# Side-chain replacements in a nanobody designed against a DUF1573 protein

The target is a DUF1573 domain-containing protein from Persicobacter.

Target sequence: MKSAWIIFWMLVFSSAVFAQQHPIVKWENEVVDFGEITEGEEIEVAFAVVNEGGEPLIISKVMSTCGCTIPEWPHDPIYSGEKSKIVVKFNSTGKVGRQNKLIRVVCNVVEGYKVLRLSGQVVPKEMEN

Starting nanobody sequence: ELQLVESGGGLVQAGGSLTVSCAASGRTISTYDMAWSRQAPGKERELVAGINTREVILYADTVKGRFTISRDNAKNTLYLQMNSLKPEDTAMYYCAARGERGSFKLSSYDYWGQGTQVTVSG

All structures and outcomes here are computed predictions, and none has been confirmed by experiment.

## Step 1: I57V

The replacement I57V, in the nanobody's CDR2 loop, is predicted to bind worse than the starting sequence. I57 forms a backbone-to-backbone hydrogen bond with E44, on a strand of the target. Valine has the same backbone and is only one carbon smaller, but the variant cannot be placed reliably on the target, so contacts do not explain the loss. The start remains the parent sequence, on which the next replacement is made.

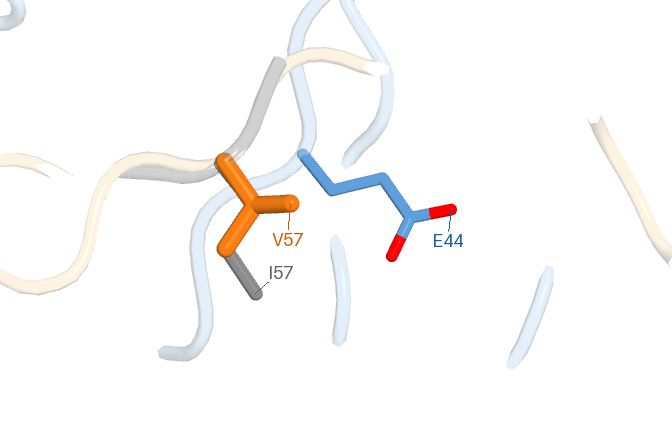
I57V beside target E44, with the old side chain in gray, the new one in orange and the target in blue. Dashes in these pictures mark polar contacts in a single prediction; the text counts only contacts that most of the models share.

## Step 2: L58I

With L58I, predicted binding is far worse, and leucine stays. In the parent sequence this CDR2 residue rests against target E41 and I43, while the variant has no dependable bound arrangement. Isoleucine matches leucine in size but branches closer to the backbone, which suggests that shape matters here as well as hydrophobicity.

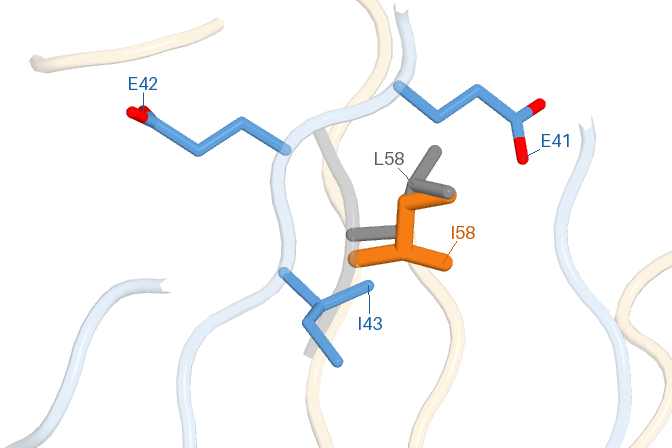
L58I with target residues E41, E42 and I43.

## Step 3: E55R

E55R is predicted to bind better. The original CDR2 glutamate only grazes target E44, V45 and A46, whereas arginine reaches E28 in a target loop, lying against it and forming a salt bridge. Trading a negative charge for a positive one probably suits this acidic surface. R55 becomes part of the parent sequence.

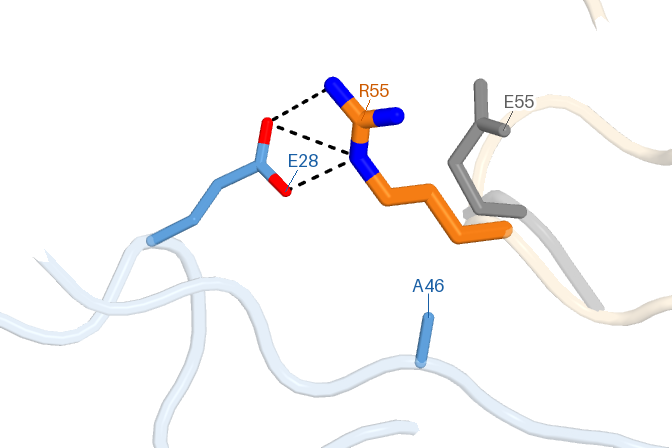
E55R with target residues E28 and A46.

## Step 4: L58K

The L58K variant is expected to bind far worse and is dropped. Leucine's contacts with target E41 and I43 give way to a complex too uncertain to interpret. Although lysine could in principle pair with a nearby glutamate, a charged group is likely a poor substitute for leucine's nonpolar surface beside target I43.

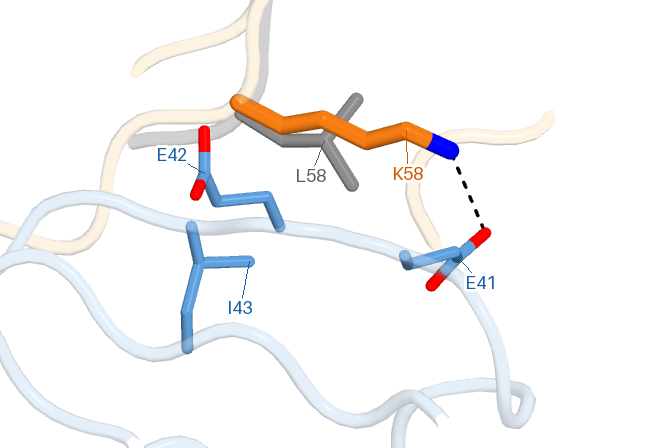
L58K near target E41, E42 and I43.

## Step 5: E100P

In CDR3, E100P makes predicted binding worse. Neither the glutamate nor the proline holds a consistent contact with the target, so the interface offers no direct explanation. Proline restricts the backbone and might alter the loop that carries the nanobody's F104. The parent sequence keeps E100.

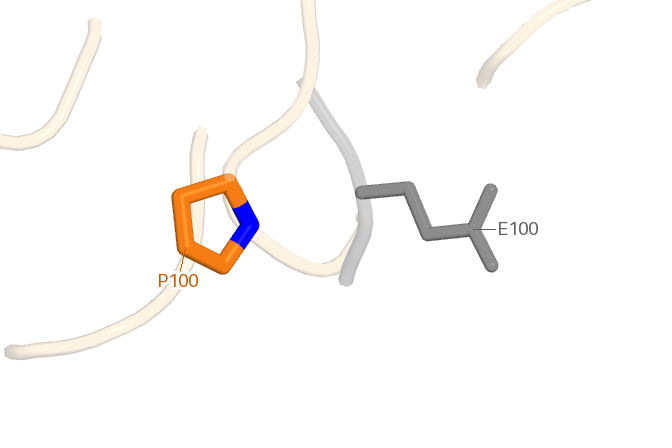
E100P, with no target residue close enough to be drawn.

## Step 6: N52T

A nanobody carrying N52T is predicted to bind far worse, so N52 is retained. This CDR2 asparagine makes only glancing contact with target F34, yet with threonine no reliable binding position emerges. So light a contact hardly accounts for so large a loss. Asparagine may help shape the loop in a way that threonine, branched next to the backbone, cannot.

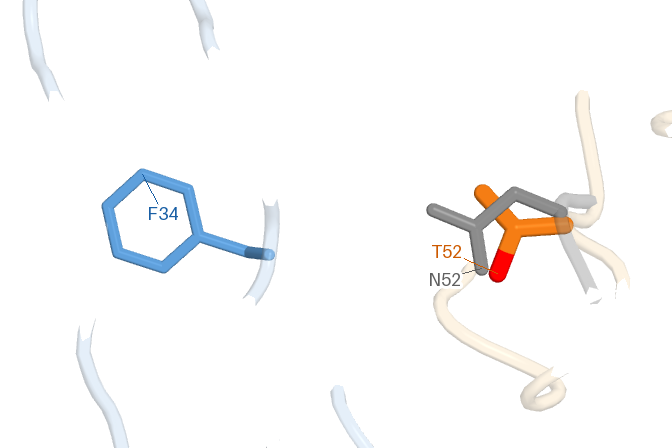
N52T near target F34, with the variant laid onto the parent's pose.

## Step 7: F104W

F104W gives worse predicted binding. Phenylalanine in this CDR3 position sits against target I37. Tryptophan exchanges that contact for a hydrogen bond to the backbone of target F34, and the nanobody's G102 gains a backbone-to-backbone bond with target E36. The new bonds apparently fail to make up for the lost hydrophobic contact, and F104 stays.

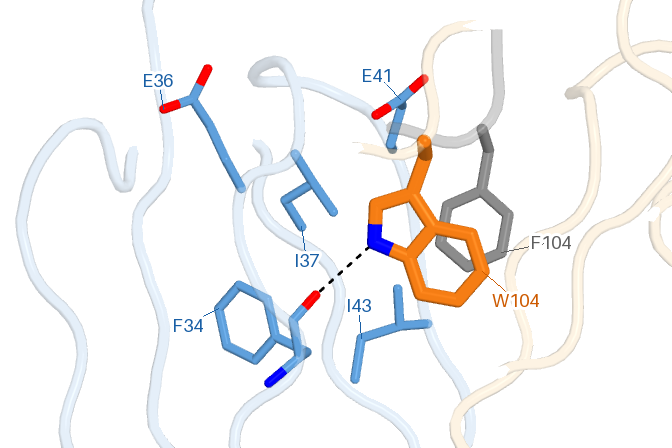
F104W among target residues F34, E36, I37, E41 and I43.

## Step 8: I57K

For I57K, the prediction is far worse binding. The parent's backbone hydrogen bond to target E44 cannot be assessed in the variant, whose placement is uncertain. Lysine has the backbone atoms needed for that bond, so the trouble presumably lies in replacing a compact hydrophobic side chain with a flexible, charged one. The parent sequence is unchanged.

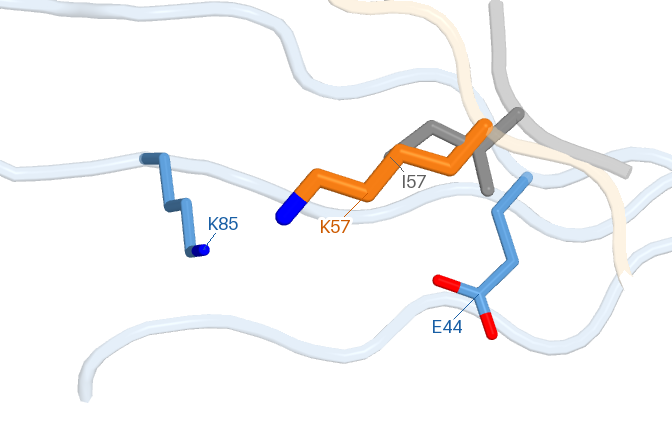
I57K near target E44 and K85, with the variant laid onto the parent's pose.

## Step 9: R54N

With R54N, the nanobody is predicted to bind better. In the parent sequence, this CDR2 arginine only brushes target V32 and D33. Asparagine settles against V32 and hydrogen-bonds to the backbone of D33, while the nanobody's R101 gains contact with target G35. A shorter, neutral amide seems to fit this strand more closely than arginine does, despite the acidic surroundings. N54 is carried forward with R55.

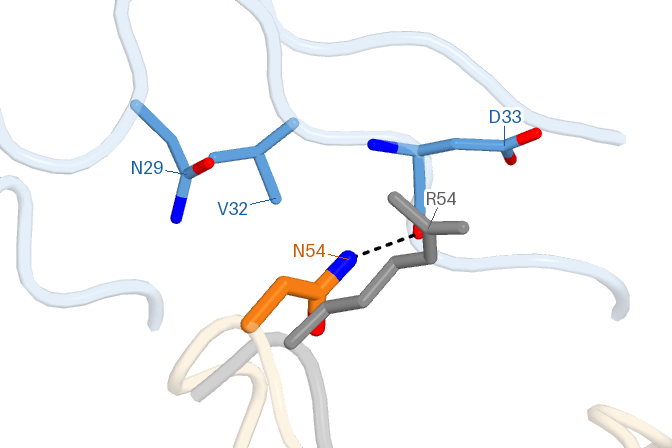
R54N with target residues N29, V32 and D33.

## Step 10: I57T

I57T is predicted to bind far worse and is set aside. Threonine preserves the backbone pairing with target E44 and adds a further hydrogen bond to that residue's backbone. Elsewhere, the nanobody's K105 gains a salt bridge with target E126, but its R55 loses both the salt bridge to target E28 and a contact with target A46. A polar side chain at position 57 may disturb the seating of CDR2 enough to outweigh the added bonds.

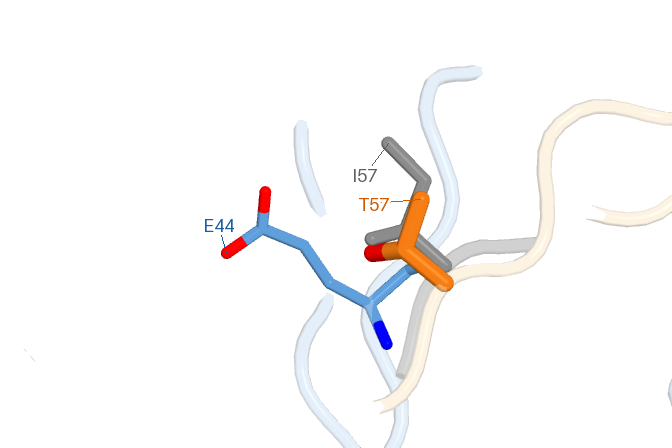
I57T beside target E44.

## Step 11: F104Y

After F104Y, modelled binding is far worse. Tyrosine lies against target I37 just as phenylalanine does, and the only contact lost is between the nanobody's R55 and target A46. That leaves the size of the drop largely unexplained, though the added hydroxyl may be costly in a nonpolar spot. Phenylalanine is kept.

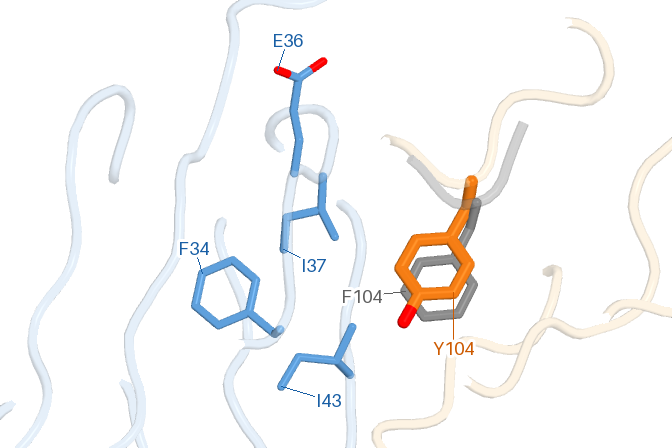
F104Y among target F34, E36, I37 and I43.

## Step 12: R55A

The R55A replacement leads to worse predicted binding. Arginine contacts target E28 and A46 and forms the salt bridge with E28, whereas alanine merely skims target E44, V45 and A46. The nanobody's R101 also loses touch with target G35. This suggests that arginine contributes through its own reach and charge, beyond simply removing the original glutamate. R55 remains in the parent sequence.

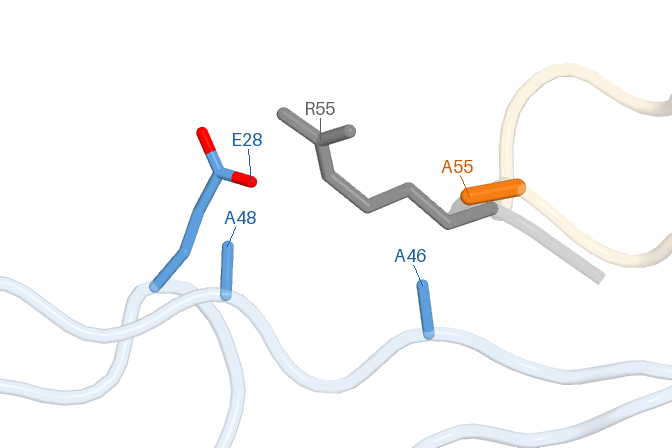
R55A with target residues E28, A46 and A48.

## Step 13: I57V

I57V, now made in a parent sequence containing N54 and R55, is predicted to bind about as well as that parent. Valine maintains the backbone hydrogen bond with target E44, although the nanobody's R101 loses its contact with target G35. The same replacement was unfavorable in step 1, so the improved CDR2 contacts may make a smaller hydrophobic residue easier to tolerate. With no clear gain, I57 stays.

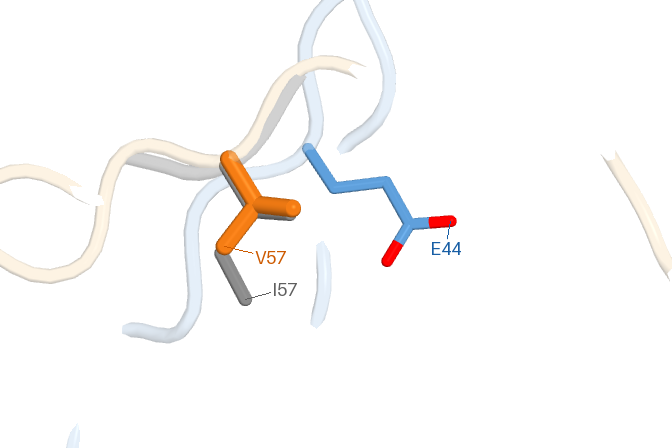
I57V next to target E44.

## Step 14: N54Q

N54Q yields better predicted binding and enters the parent sequence. Glutamine keeps asparagine's contact with target V32 and its hydrogen bond to the D33 backbone, and it also reaches target N29 and bonds to the backbone of target V31. The extra methylene plausibly lets the amide line up with more of the strand.

Other nanobody residues gain as well. N52 bonds to the backbone of target D33, R101 forms a salt bridge with D33, and G102 pairs its backbone with that of target E36. Against this, R55 gives up its contact with target A46.

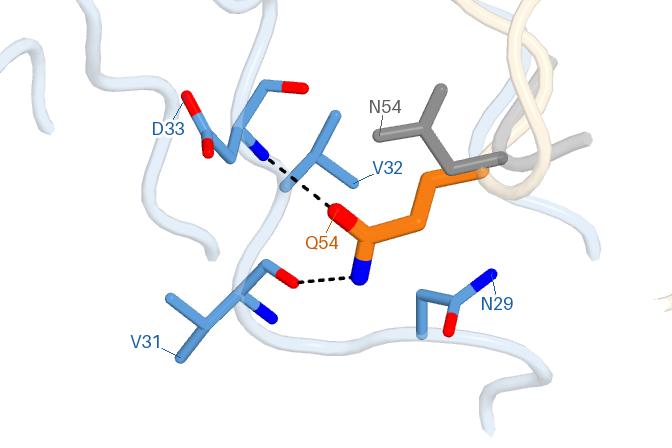
N54Q with target residues N29, V31, V32 and D33.

## Step 15: V56L

The V56L variant is predicted to bind worse. Valine, in CDR2, nestles against a hydrophobic patch formed by target F34, I43 and V45, and leucine loses the V45 contact. The nanobody's R55 gains contact and a backbone bond with target A46, and its L58 reaches target I37. However, the hydrogen bonds from nanobody N52 and Q54 to the target backbone disappear. The larger side chain probably nudges the loop out of alignment, and V56 is retained.

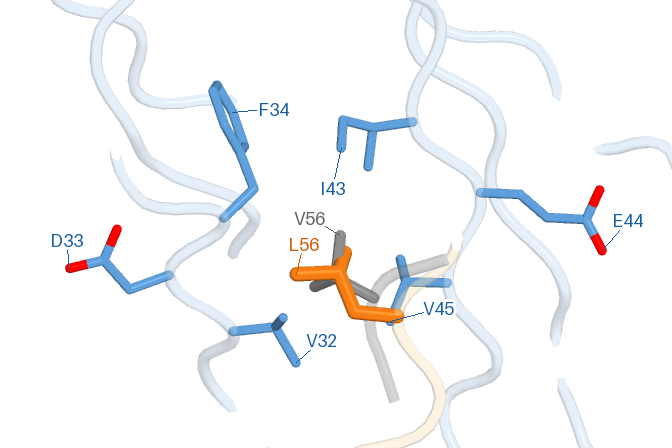
V56L with target V32, D33, F34, I43, E44 and V45.

## Step 16: F104E

With F104E, binding is expected to be far worse. The parent's ring leans on target I37, while the variant cannot be positioned with any certainty. Glutamate removes that ring and puts a negative charge near a hydrophobic residue on an already acidic surface, and either change could be responsible. The replacement is not kept.

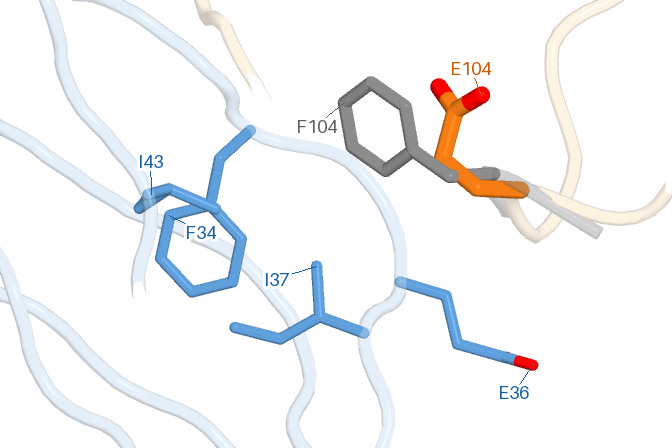
F104E near target F34, E36, I37 and I43.

## Step 17: Q54L

Q54L makes predicted binding far worse. Leucine still touches target V32, but it loses the contact with N29 and has no amide to bond to the backbone of V31 and D33. The bonds that nanobody N52, R101 and G102 gained in step 14 vanish too. Their arrival and departure with glutamine suggest that it steadies a network spanning CDR2 and CDR3. The parent sequence keeps Q54.

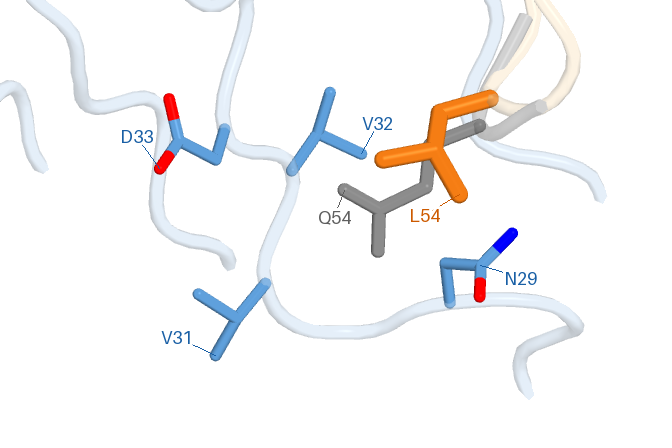
Q54L beside target N29, V31, V32 and D33.

## Step 18: F104W

F104W, this time with Q54 in place, leaves predicted binding essentially unchanged. Tryptophan again hydrogen-bonds to the backbone of target F34, but now it also preserves the contact with target I37, which may be why it is tolerated better than in step 7. Nanobody V56 and R101 gain close contacts with target V32 and D33 respectively, while nanobody S103 loses its contact with target E36. F104 stays.

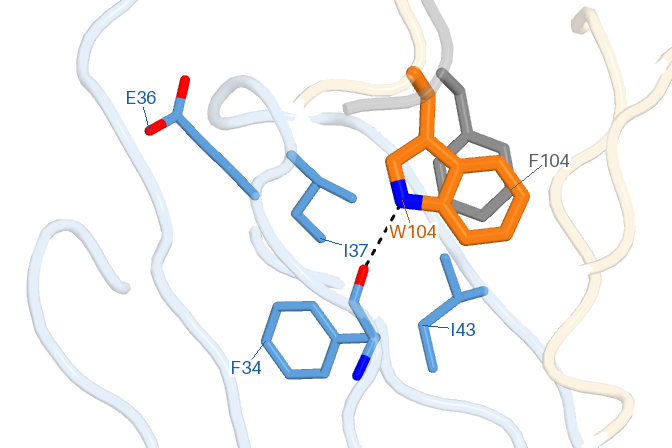
F104W among target F34, E36, I37 and I43.

## What this target wants from a binder

The best design overall is the one from step 14, which differs from the start by R54Q and E55R. It is predicted to bind far better than the starting nanobody, and its interface is modelled with confidence.

Final nanobody sequence: ELQLVESGGGLVQAGGSLTVSCAASGRTISTYDMAWSRQAPGKERELVAGINTQRVILYADTVKGRFTISRDNAKNTLYLQMNSLKPEDTAMYYCAARGERGSFKLSSYDYWGQGTQVTVSG

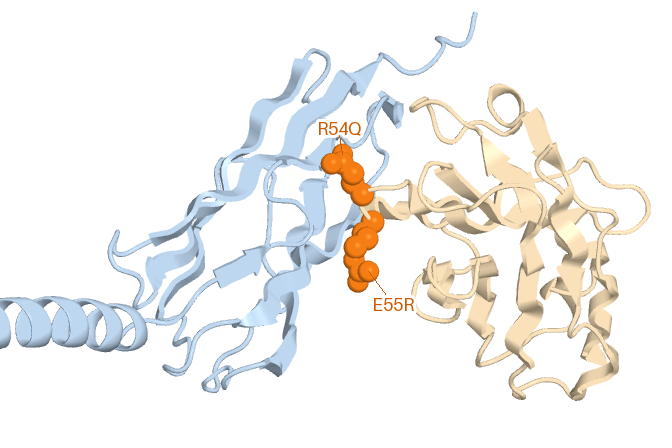
The final complex, with the target in pale blue, the nanobody in pale orange and the changed side chains Q54 and R55 as orange spheres.

The predictions favor a binder whose CDR2 combines hydrogen bonds to the target's strands with a close hydrophobic fit. Position 54 does best with a neutral amide, particularly glutamine, which reaches the backbone of target V31 and D33. Position 55 favors arginine, paired with target E28, and position 52 favors asparagine over threonine. V56 covers target F34, I43 and V45, while L58 lies against target E41 and I43. Between them, position 57 pairs its backbone with target E44 and prefers a branched hydrophobic side chain, with isoleucine more dependable than valine.

In CDR3, the predictions favor phenylalanine at 104 against target I37, with tryptophan matching it only in the Q54 design. The nanobody's R101, G102 and S103 extend the interface across target D33, G35 and E36.

The predictions disfavor lysine at 57 or 58, threonine at 57, tyrosine or glutamate at 104, and leucine at 54. They also count against alanine at 55, proline at 100, and even modest changes of shape such as V56L and L58I. Although the site is acidic, adding a positive charge or a hydrogen bond is not enough by itself: the modelled gains come from polar groups that reach a specific partner while leaving the hydrophobic contacts intact.